# Side-chain edits in a minibinder against a MarR-type protein

A binder at this site had to cover a helical surface that mixes aromatic and aliphatic side chains with polar and charged ones, without burying a charge that lacked a partner. The target was an HTH marR-type domain-containing protein from Desulfovibrionaceae, and the binder was a 69-residue helical minibinder. All structures and binding outcomes described here were computed, not measured.

Target sequence: MPISDQRKRTSGAPESSVDMKIKEQSDTPSRPNGHATGHDLHDLFQDVFALHVSLSAAMDSVHEHAGLRTPQVRVANRLSDGPATVPHVATDLAVSRQYVQTVCNELQEQGLMEFVENPRHKRSKLVALTEKGQKALAQTRENEAAFIQQSLPDICSRQVTEASALLRELRERMEETRFEGRENS

Starting binder sequence: SALSSQEYMLDMMADFARKQVKNNPEGQEELQELEKKLADAIKSKDEDETMTRFHELHDLLVELVRRNQ

Computed backbone of the complex, before any changes:
């Protein structure tokens, strides 16, 4: 029974029938009850992805100044939580095992990472940051923060706090939706 | 109809990428070739190939943004 308000769902339909890029200029105001539509949220998710890619591109110069590629910073950040196997790192970063192995080899060549024996499993080596690697990562984090501050000096602090809370809530609820779907089957 | 999470991610990346290559025929070819490889990997359910192609597509998107700066 379609008891839900059909108008929420159809507010973006006219723009979607033309060109999906045009609908970023919505001609429909927000709903009076203060609830975003599914189309509003979908557009937000696309904006989040676009921001991630654009930020990654901007960070390349910051990382290159520290002698690192952005993929190396991603792996190093994970290893700052402690040593892990290559498969574990790959799972945590949602990348292939070969991707992680290639990055770890590069870090090792730079003296930033080492393979160590796994005392719990002799055939499964751990990857860990060296002291040099920890210092390089710390410097990179400082450089990232400085670049962002210089590039975006006038962003409203309240908006940042509200956006951060919203994004966290959305991520958590999307994760719960999959879990709840399994419970209802 | 519901798409797999991998197909959803591919569609989102492709939408972003098309904006980056609007006036760049070489970039359009790079994108089209990689999108096809990724879609094929998803369809074949080859997990390692799929992850590799997603990573390559992500790196291409970052490079395309850098080219436009």

The binder's first helix lay along target residues His42 to Val53, while its third ran from the target's Val95 and Tyr99 to Glu64. Every edit was made in the binder, on the best design so far.

## p.Met9Phe/p.Phe16Leu

In the first helix, Met9 grazed the target's Phe49, and Phe16 rested on its Phe49, Ala50 and Val53. With both edits, the binder was expected to bind about as tightly, and they were not kept. In a shifted pose, Phe9 found no lasting partner and Leu16 lost Ala50 but retained the others, perhaps enough nonpolar cover. Binder Glu63 also approached the like-charged target Asp60.

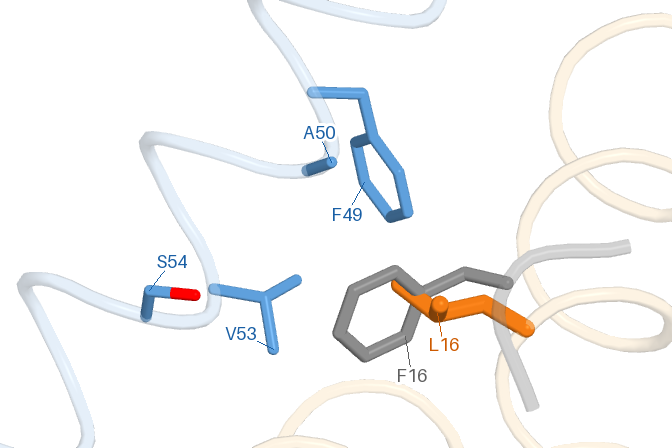
The p.Phe16Leu edit beside target Phe49, Ala50 and Val53, with the old side chain gray, the new one orange and target residues blue. Dashes in these pictures mark polar contacts in a single prediction; the text counts only contacts that most of the models share.

## p.Lys19His/p.Arg66Gln

Lys19 had no regular target contact, whereas Arg66, in the third helix, touched target Ala57 and formed salt bridges with Asp60 and Glu64. The pair was predicted to be neutral and was set aside. The pose moved, with His19 still unengaged. Gln66 kept Ala57 and hydrogen-bonded to Asp60, possibly compensating for the salt bridges.

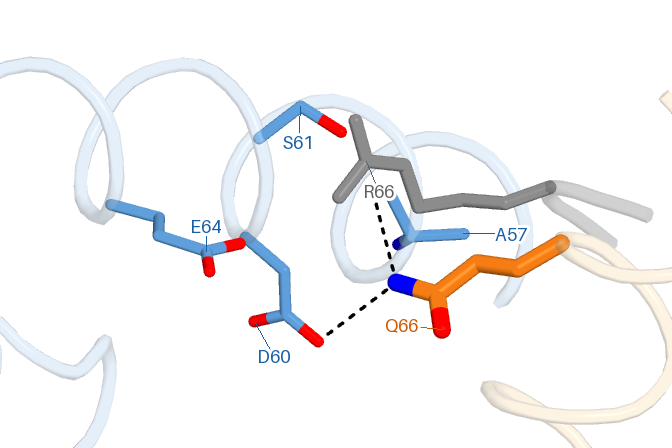
The p.Arg66Gln edit near target Ala57, Asp60 and Glu64.

## p.Arg66Asp

This variant reversed the charge that paired with target Asp60 and Glu64. Under this edit, predicted binding was worse, and Arg66 stayed. The complex could not be modelled reliably, but repulsion between carboxylates was a likely cause.

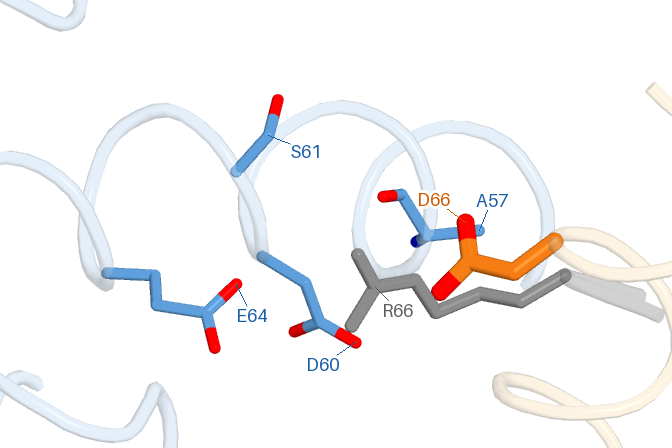
The p.Arg66Asp edit near target Asp60, Ser61 and Glu64.

## p.Met51Leu/p.His58Phe

In the third helix, Met51 lay against the target's loop residues Val95 and Ser96, and His58 hydrogen-bonded to target His52. Computed binding after these edits was better, making this the best design so far. The binder repositioned, with Leu51 only brushing Ala94 and Val95, while Phe58 spread across target Phe49, His52, Val53 and Ser56. That broad nonpolar contact plausibly outweighed the hydrogen bond, although neither edit was tested alone.

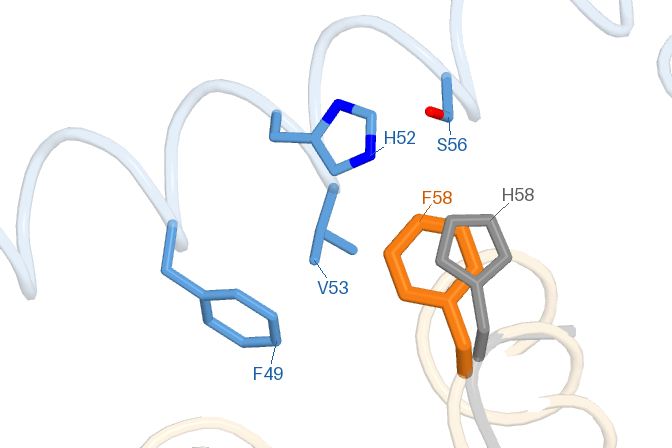
The p.His58Phe edit among target Phe49, His52, Val53 and Ser56.

## p.Phe58Pro/p.Val62Ile

Phe58 covered the patch around target Val53, and Val62 met Ser56 and Ala57 a turn further on. Following these edits, the binder was predicted to bind far less tightly, and both were dropped. No dependable pose emerged. Proline removed the ring and probably disturbed the helix, leaving the isoleucine's effect unknown.

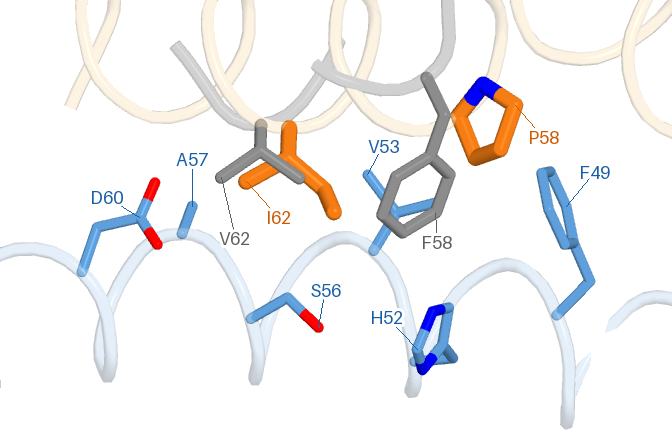
The p.Phe58Pro and p.Val62Ile edits along target Phe49, Val53, Ser56 and Ala57.

## p.Arg66Leu

Arg66 now hydrogen-bonded to target Ser61, besides contacting Ala57, Asp60 and Glu64. Carrying leucine there, the binder was predicted to bind much as before, and arginine was retained. Leu66 touched only Ala57, suggesting that the salt bridges added little net benefit, as is common near solvent.

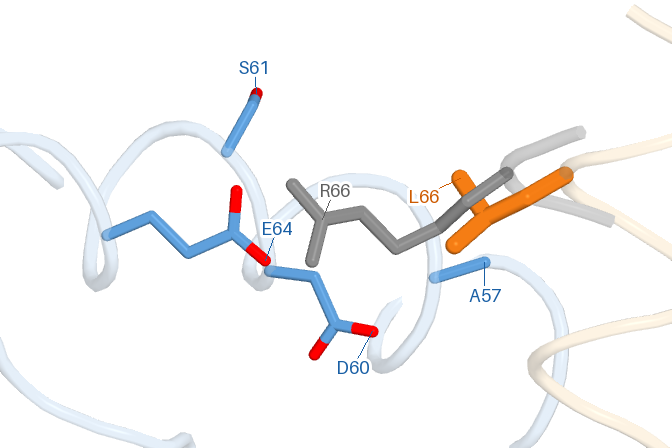
The p.Arg66Leu edit near target Ala57, Asp60 and Glu64.

## p.Phe16Tyr/p.Phe58Arg

The binder's two phenylalanines shared target Phe49 and Val53, reaching them from different helices. With these edits, it was expected to bind much less tightly, so neither was adopted. Its placement became uncertain. A hydroxyl or a charge could each have been costly to bury on this nonpolar patch.

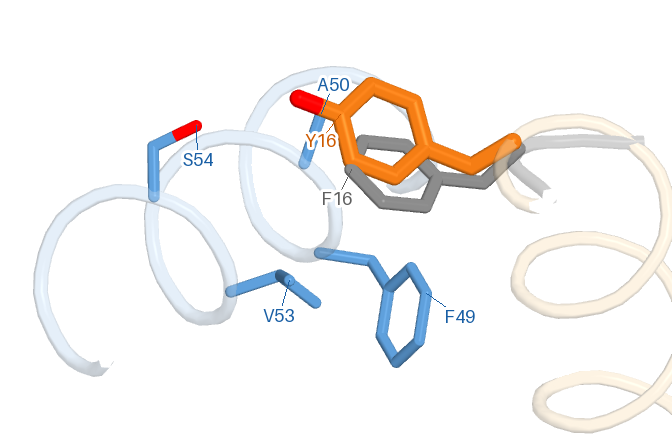
The p.Phe16Tyr edit near target Phe49, Ala50 and Val53, with the variant superimposed on the earlier pose.

## p.Phe58Gln/p.Gln69Thr

Phe58 lay over target Phe49, His52, Val53 and Ser56, while the terminal Gln69 skimmed Ala57. The variant was predicted to be a worse binder and was discarded. Neither new residue held a contact, though binder Met9 reached Phe49 as the pose changed. Losing the ring seemed the likelier cause.

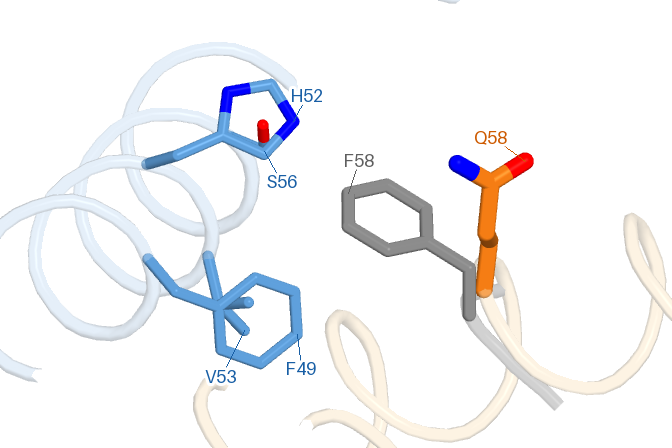
The p.Phe58Gln edit beside target Phe49, His52, Val53 and Ser56.

## p.Met12Ile

Met12, in the first helix, leaned on target Phe49. Under this edit, modelled binding was better, and Ile12 was carried forward. It met the same ring in an adjusted pose that also brought binder Met9 against Phe49. The stiffer, branched side chain may have seated the helix more favorably.

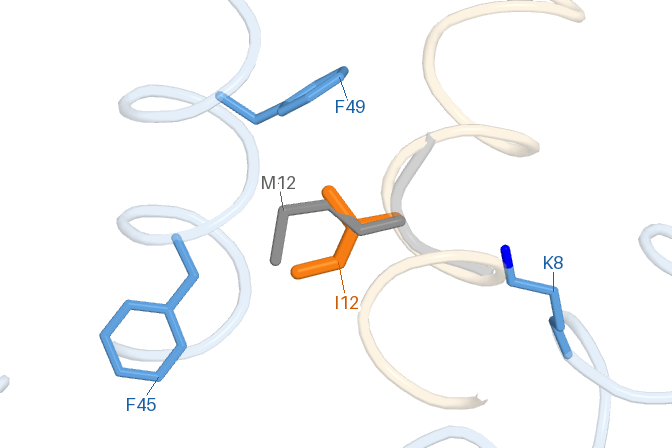
The p.Met12Ile edit near target Phe45 and Phe49, with the old binder superimposed on the new pose.

## p.Tyr8Ser/p.Arg18Ser

Tyr8 both lay against and hydrogen-bonded to target His42, whereas Arg18 had no consistent partner. Predicted binding after these edits was worse than that of the best design so far, which stood. The pose shifted and neither serine engaged the target, presumably because serine at position 8 was too short to reach His42.

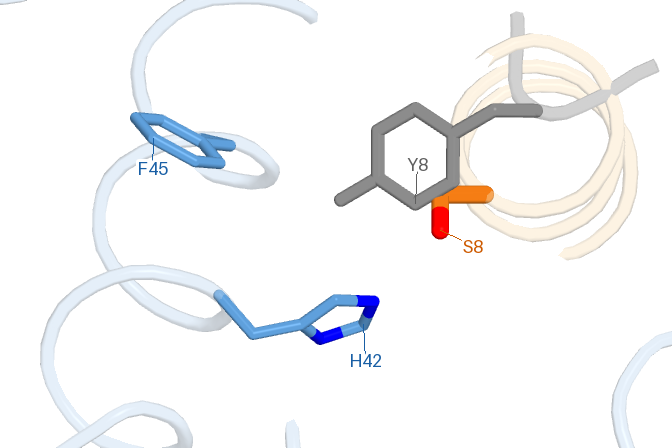
The p.Tyr8Ser edit near target His42 and Phe45.

## p.Phe54Arg

Phe54, in the third helix, made no sustained contact with the target. Following this edit, the binder was predicted to bind more tightly, and the variant became the best design so far. Arg54 made none either, but binder Tyr8 and Ile12 gained target Phe45 while Met9 left Phe49. The effect appeared indirect, and the contacts did not reveal its cause.

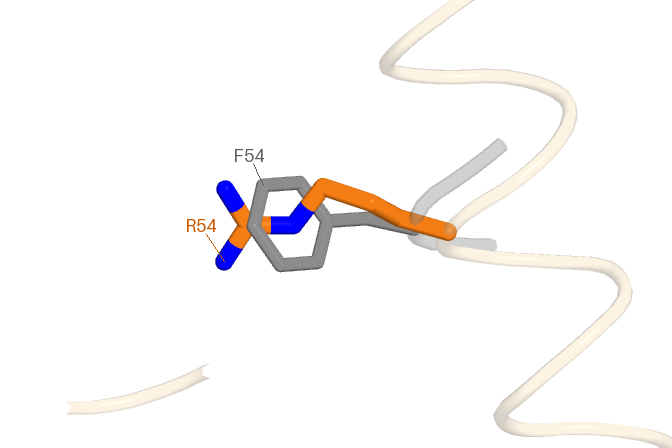
The p.Phe54Arg edit, with no target residue close enough to be drawn.

## p.Leu61Asn/p.Arg66Lys

Leu61 touched target Phe49, and Arg66 engaged Ala57, Asp60, Ser61 and Glu64. Carrying both edits, the binder was computed to bind better, and both were kept. In the altered pose, Asn61 met Phe49 and Val53, and Lys66 retained Ala57 and the Asp60 salt bridge. Binder Asp15 lost its hydrogen bond to target Gln46, and binder His55 left Val95. These mixed changes did not clearly explain the gain.

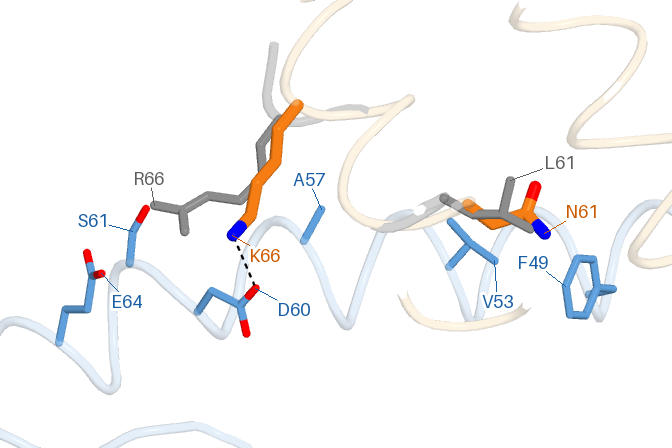
The p.Leu61Asn and p.Arg66Lys edits near target Phe49, Val53, Ala57 and Asp60.

## p.Met13Leu

Met13, in the first helix, pressed against target Phe49. With leucine there, the binder was expected to bind far less tightly, and methionine remained. Leu13 merely brushed Val53, and the displaced binder lost the contacts of Phe16 and Phe58 with target Phe49 and of Ile12 with His42. Binder Arg54 gained a hydrogen bond to the target's Ala94 backbone. Branching probably fitted poorly where a slender, flexible chain had lain.

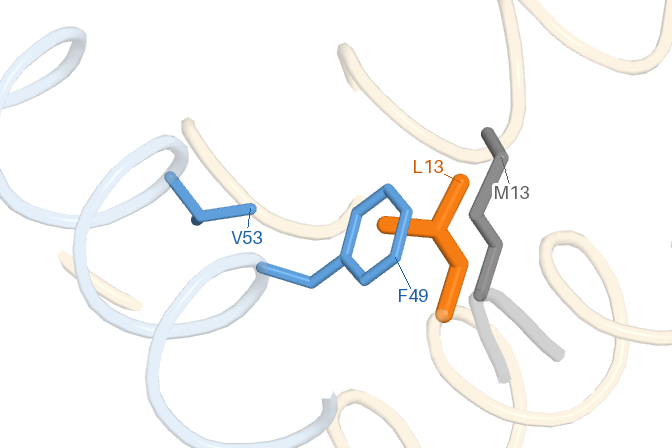
The p.Met13Leu edit near target Phe49 and Val53.

## p.Ala2Gln

Ala2, at the start of the first helix, had no persistent target contact. The edit was predicted to be neutral and was not retained. Gln2 likewise found no partner, consistent with a position outside the interface.

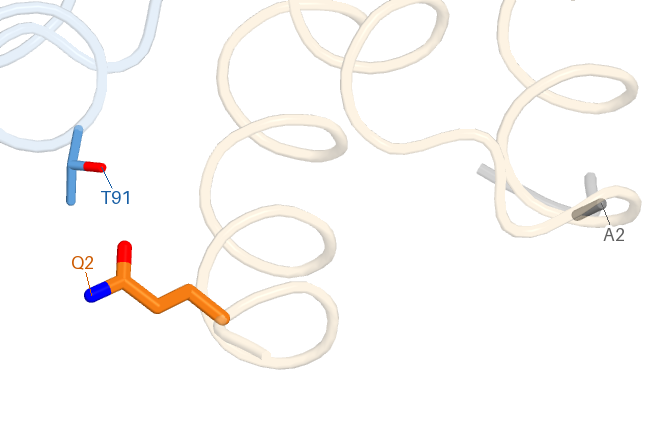
The p.Ala2Gln edit near target Thr91, with the old binder superimposed on the new pose.

## p.Ile12Leu/p.Phe58His

Ile12 now nestled among target His42, Phe45, Gln46 and Phe49, and Phe58 spanned Phe49 to Ser56. Under these edits, predicted binding was far worse, and neither was kept. As the pose moved, Leu12 retained only Phe45 and Gln46, and His58 only His52, to which it hydrogen-bonded. Both had left Phe49, a likely source of the loss.

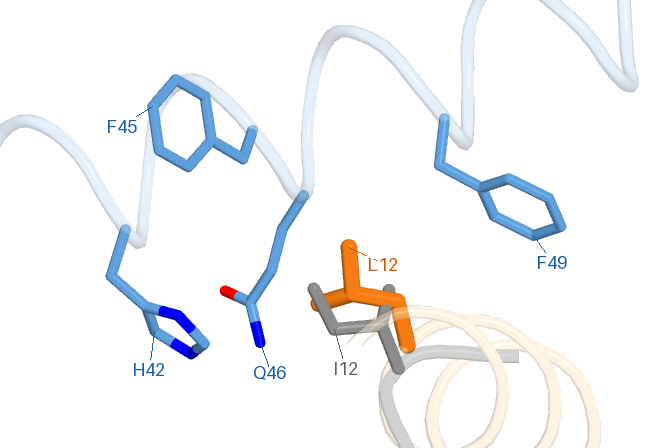
The p.Ile12Leu edit among target His42, Phe45, Gln46 and Phe49.

## p.His55Gln/p.Arg67Glu

In the third helix, His55 lay against target Tyr99, while Arg67 had no stable partner. Modelled binding after these edits was better, and both were carried forward. Gln55 kept Tyr99 and added a hydrogen bond to target Arg74, whereas Glu67 remained unengaged. The amide suited an arginine donor, though the charge reversal could also have contributed.

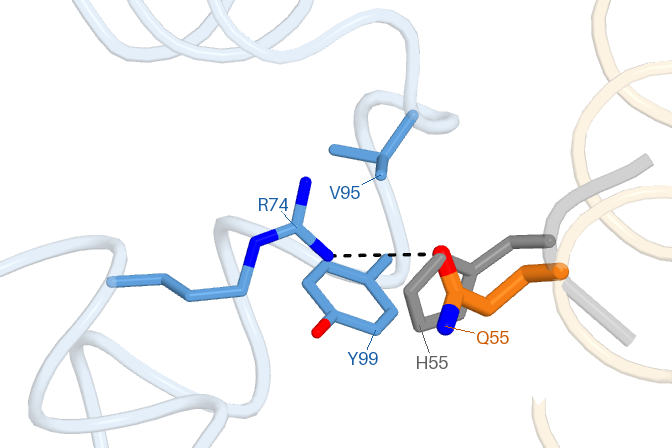
The p.His55Gln edit near target Arg74, Val95 and Tyr99.

## p.Met13Trp/p.Lys66Phe

Met13 contacted target Phe49, and Lys66 touched Ala57 and paired with Asp60. Following these edits, the binder was predicted to bind much less tightly, and both were rejected. No reliable pose was obtained. Since position 66 had tolerated uncharged residues, crowding by tryptophan was the stronger suspect, although it was not isolated.

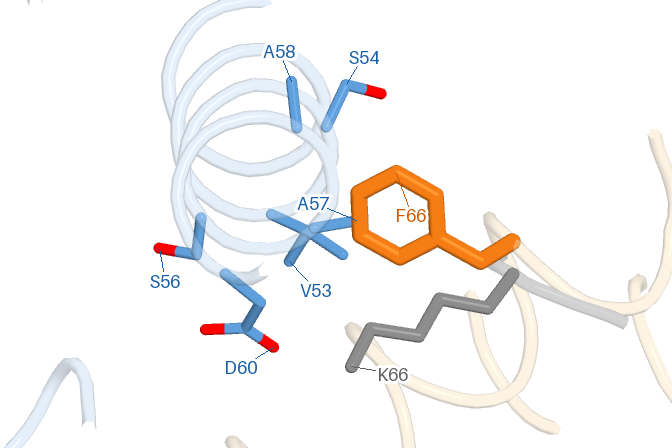
The p.Lys66Phe edit near target Ser56, Ala57 and Asp60, with the variant superimposed on the earlier pose.

## p.Leu51Gln/p.Phe58His

Leu51 rested on target Val95 and Ser96, and Phe58 on Phe49, His52, Val53 and Ser56. Carrying these edits, the binder was predicted to bind worse, and they were not adopted. Gln51 preserved the loop contacts, but His58 again engaged only His52, pointing to lost nonpolar cover as the probable cause.

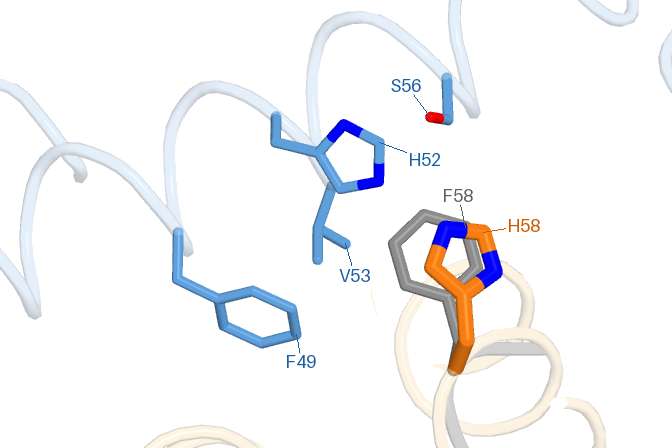
The p.Phe58His edit beside target Phe49, His52, Val53 and Ser56.

## The resulting design and the target's preferences

The best design overall carried p.Met12Ile/p.Met51Leu/p.Phe54Arg/p.His55Gln/p.His58Phe/p.Leu61Asn/p.Arg66Lys/p.Arg67Glu. It was predicted to bind far better than the starting design, with a confidently modelled interface.

Final binder sequence: SALSSQEYMLDIMADFARKQVKNNPEGQEELQELEKKLADAIKSKDEDETLTRRQELFDLNVELVKENQ

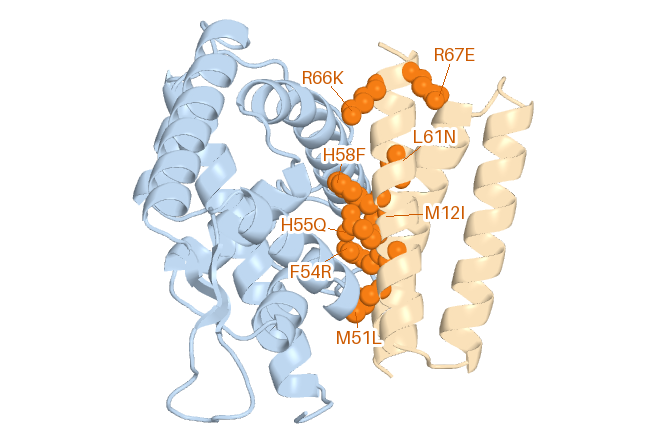
The final complex, with the target pale blue, the binder pale orange and side chains differing from the start as orange spheres.

The predictions favored close, largely nonpolar cover of target Phe49 and Val53, supplied by binder Ile12, Met13, Phe16 and Phe58, with Asn61 alongside. Shape mattered: isoleucine was preferred to methionine at 12, and methionine to leucine at 13. Every variant replacing Phe58 was predicted to bind worse, though each carried a second edit. Binder Val62 and Val65 extended the cover to target Ala57, and Leu51 met the Val95 loop.

Around this core, the predictions favored designs with tyrosine at 8 against target His42, glutamine at 55 beside target Arg74 and Tyr99, and arginine at 54, off the interface. Binder Ser5 also hydrogen-bonded to target Arg178. Position 66 accepted arginine, lysine, glutamine or leucine. The changes to avoid, by these predictions, were an acid at 66 facing target Asp60 and Glu64, a branched or probably a bulky residue at 13, and proline or a polar side chain at 58.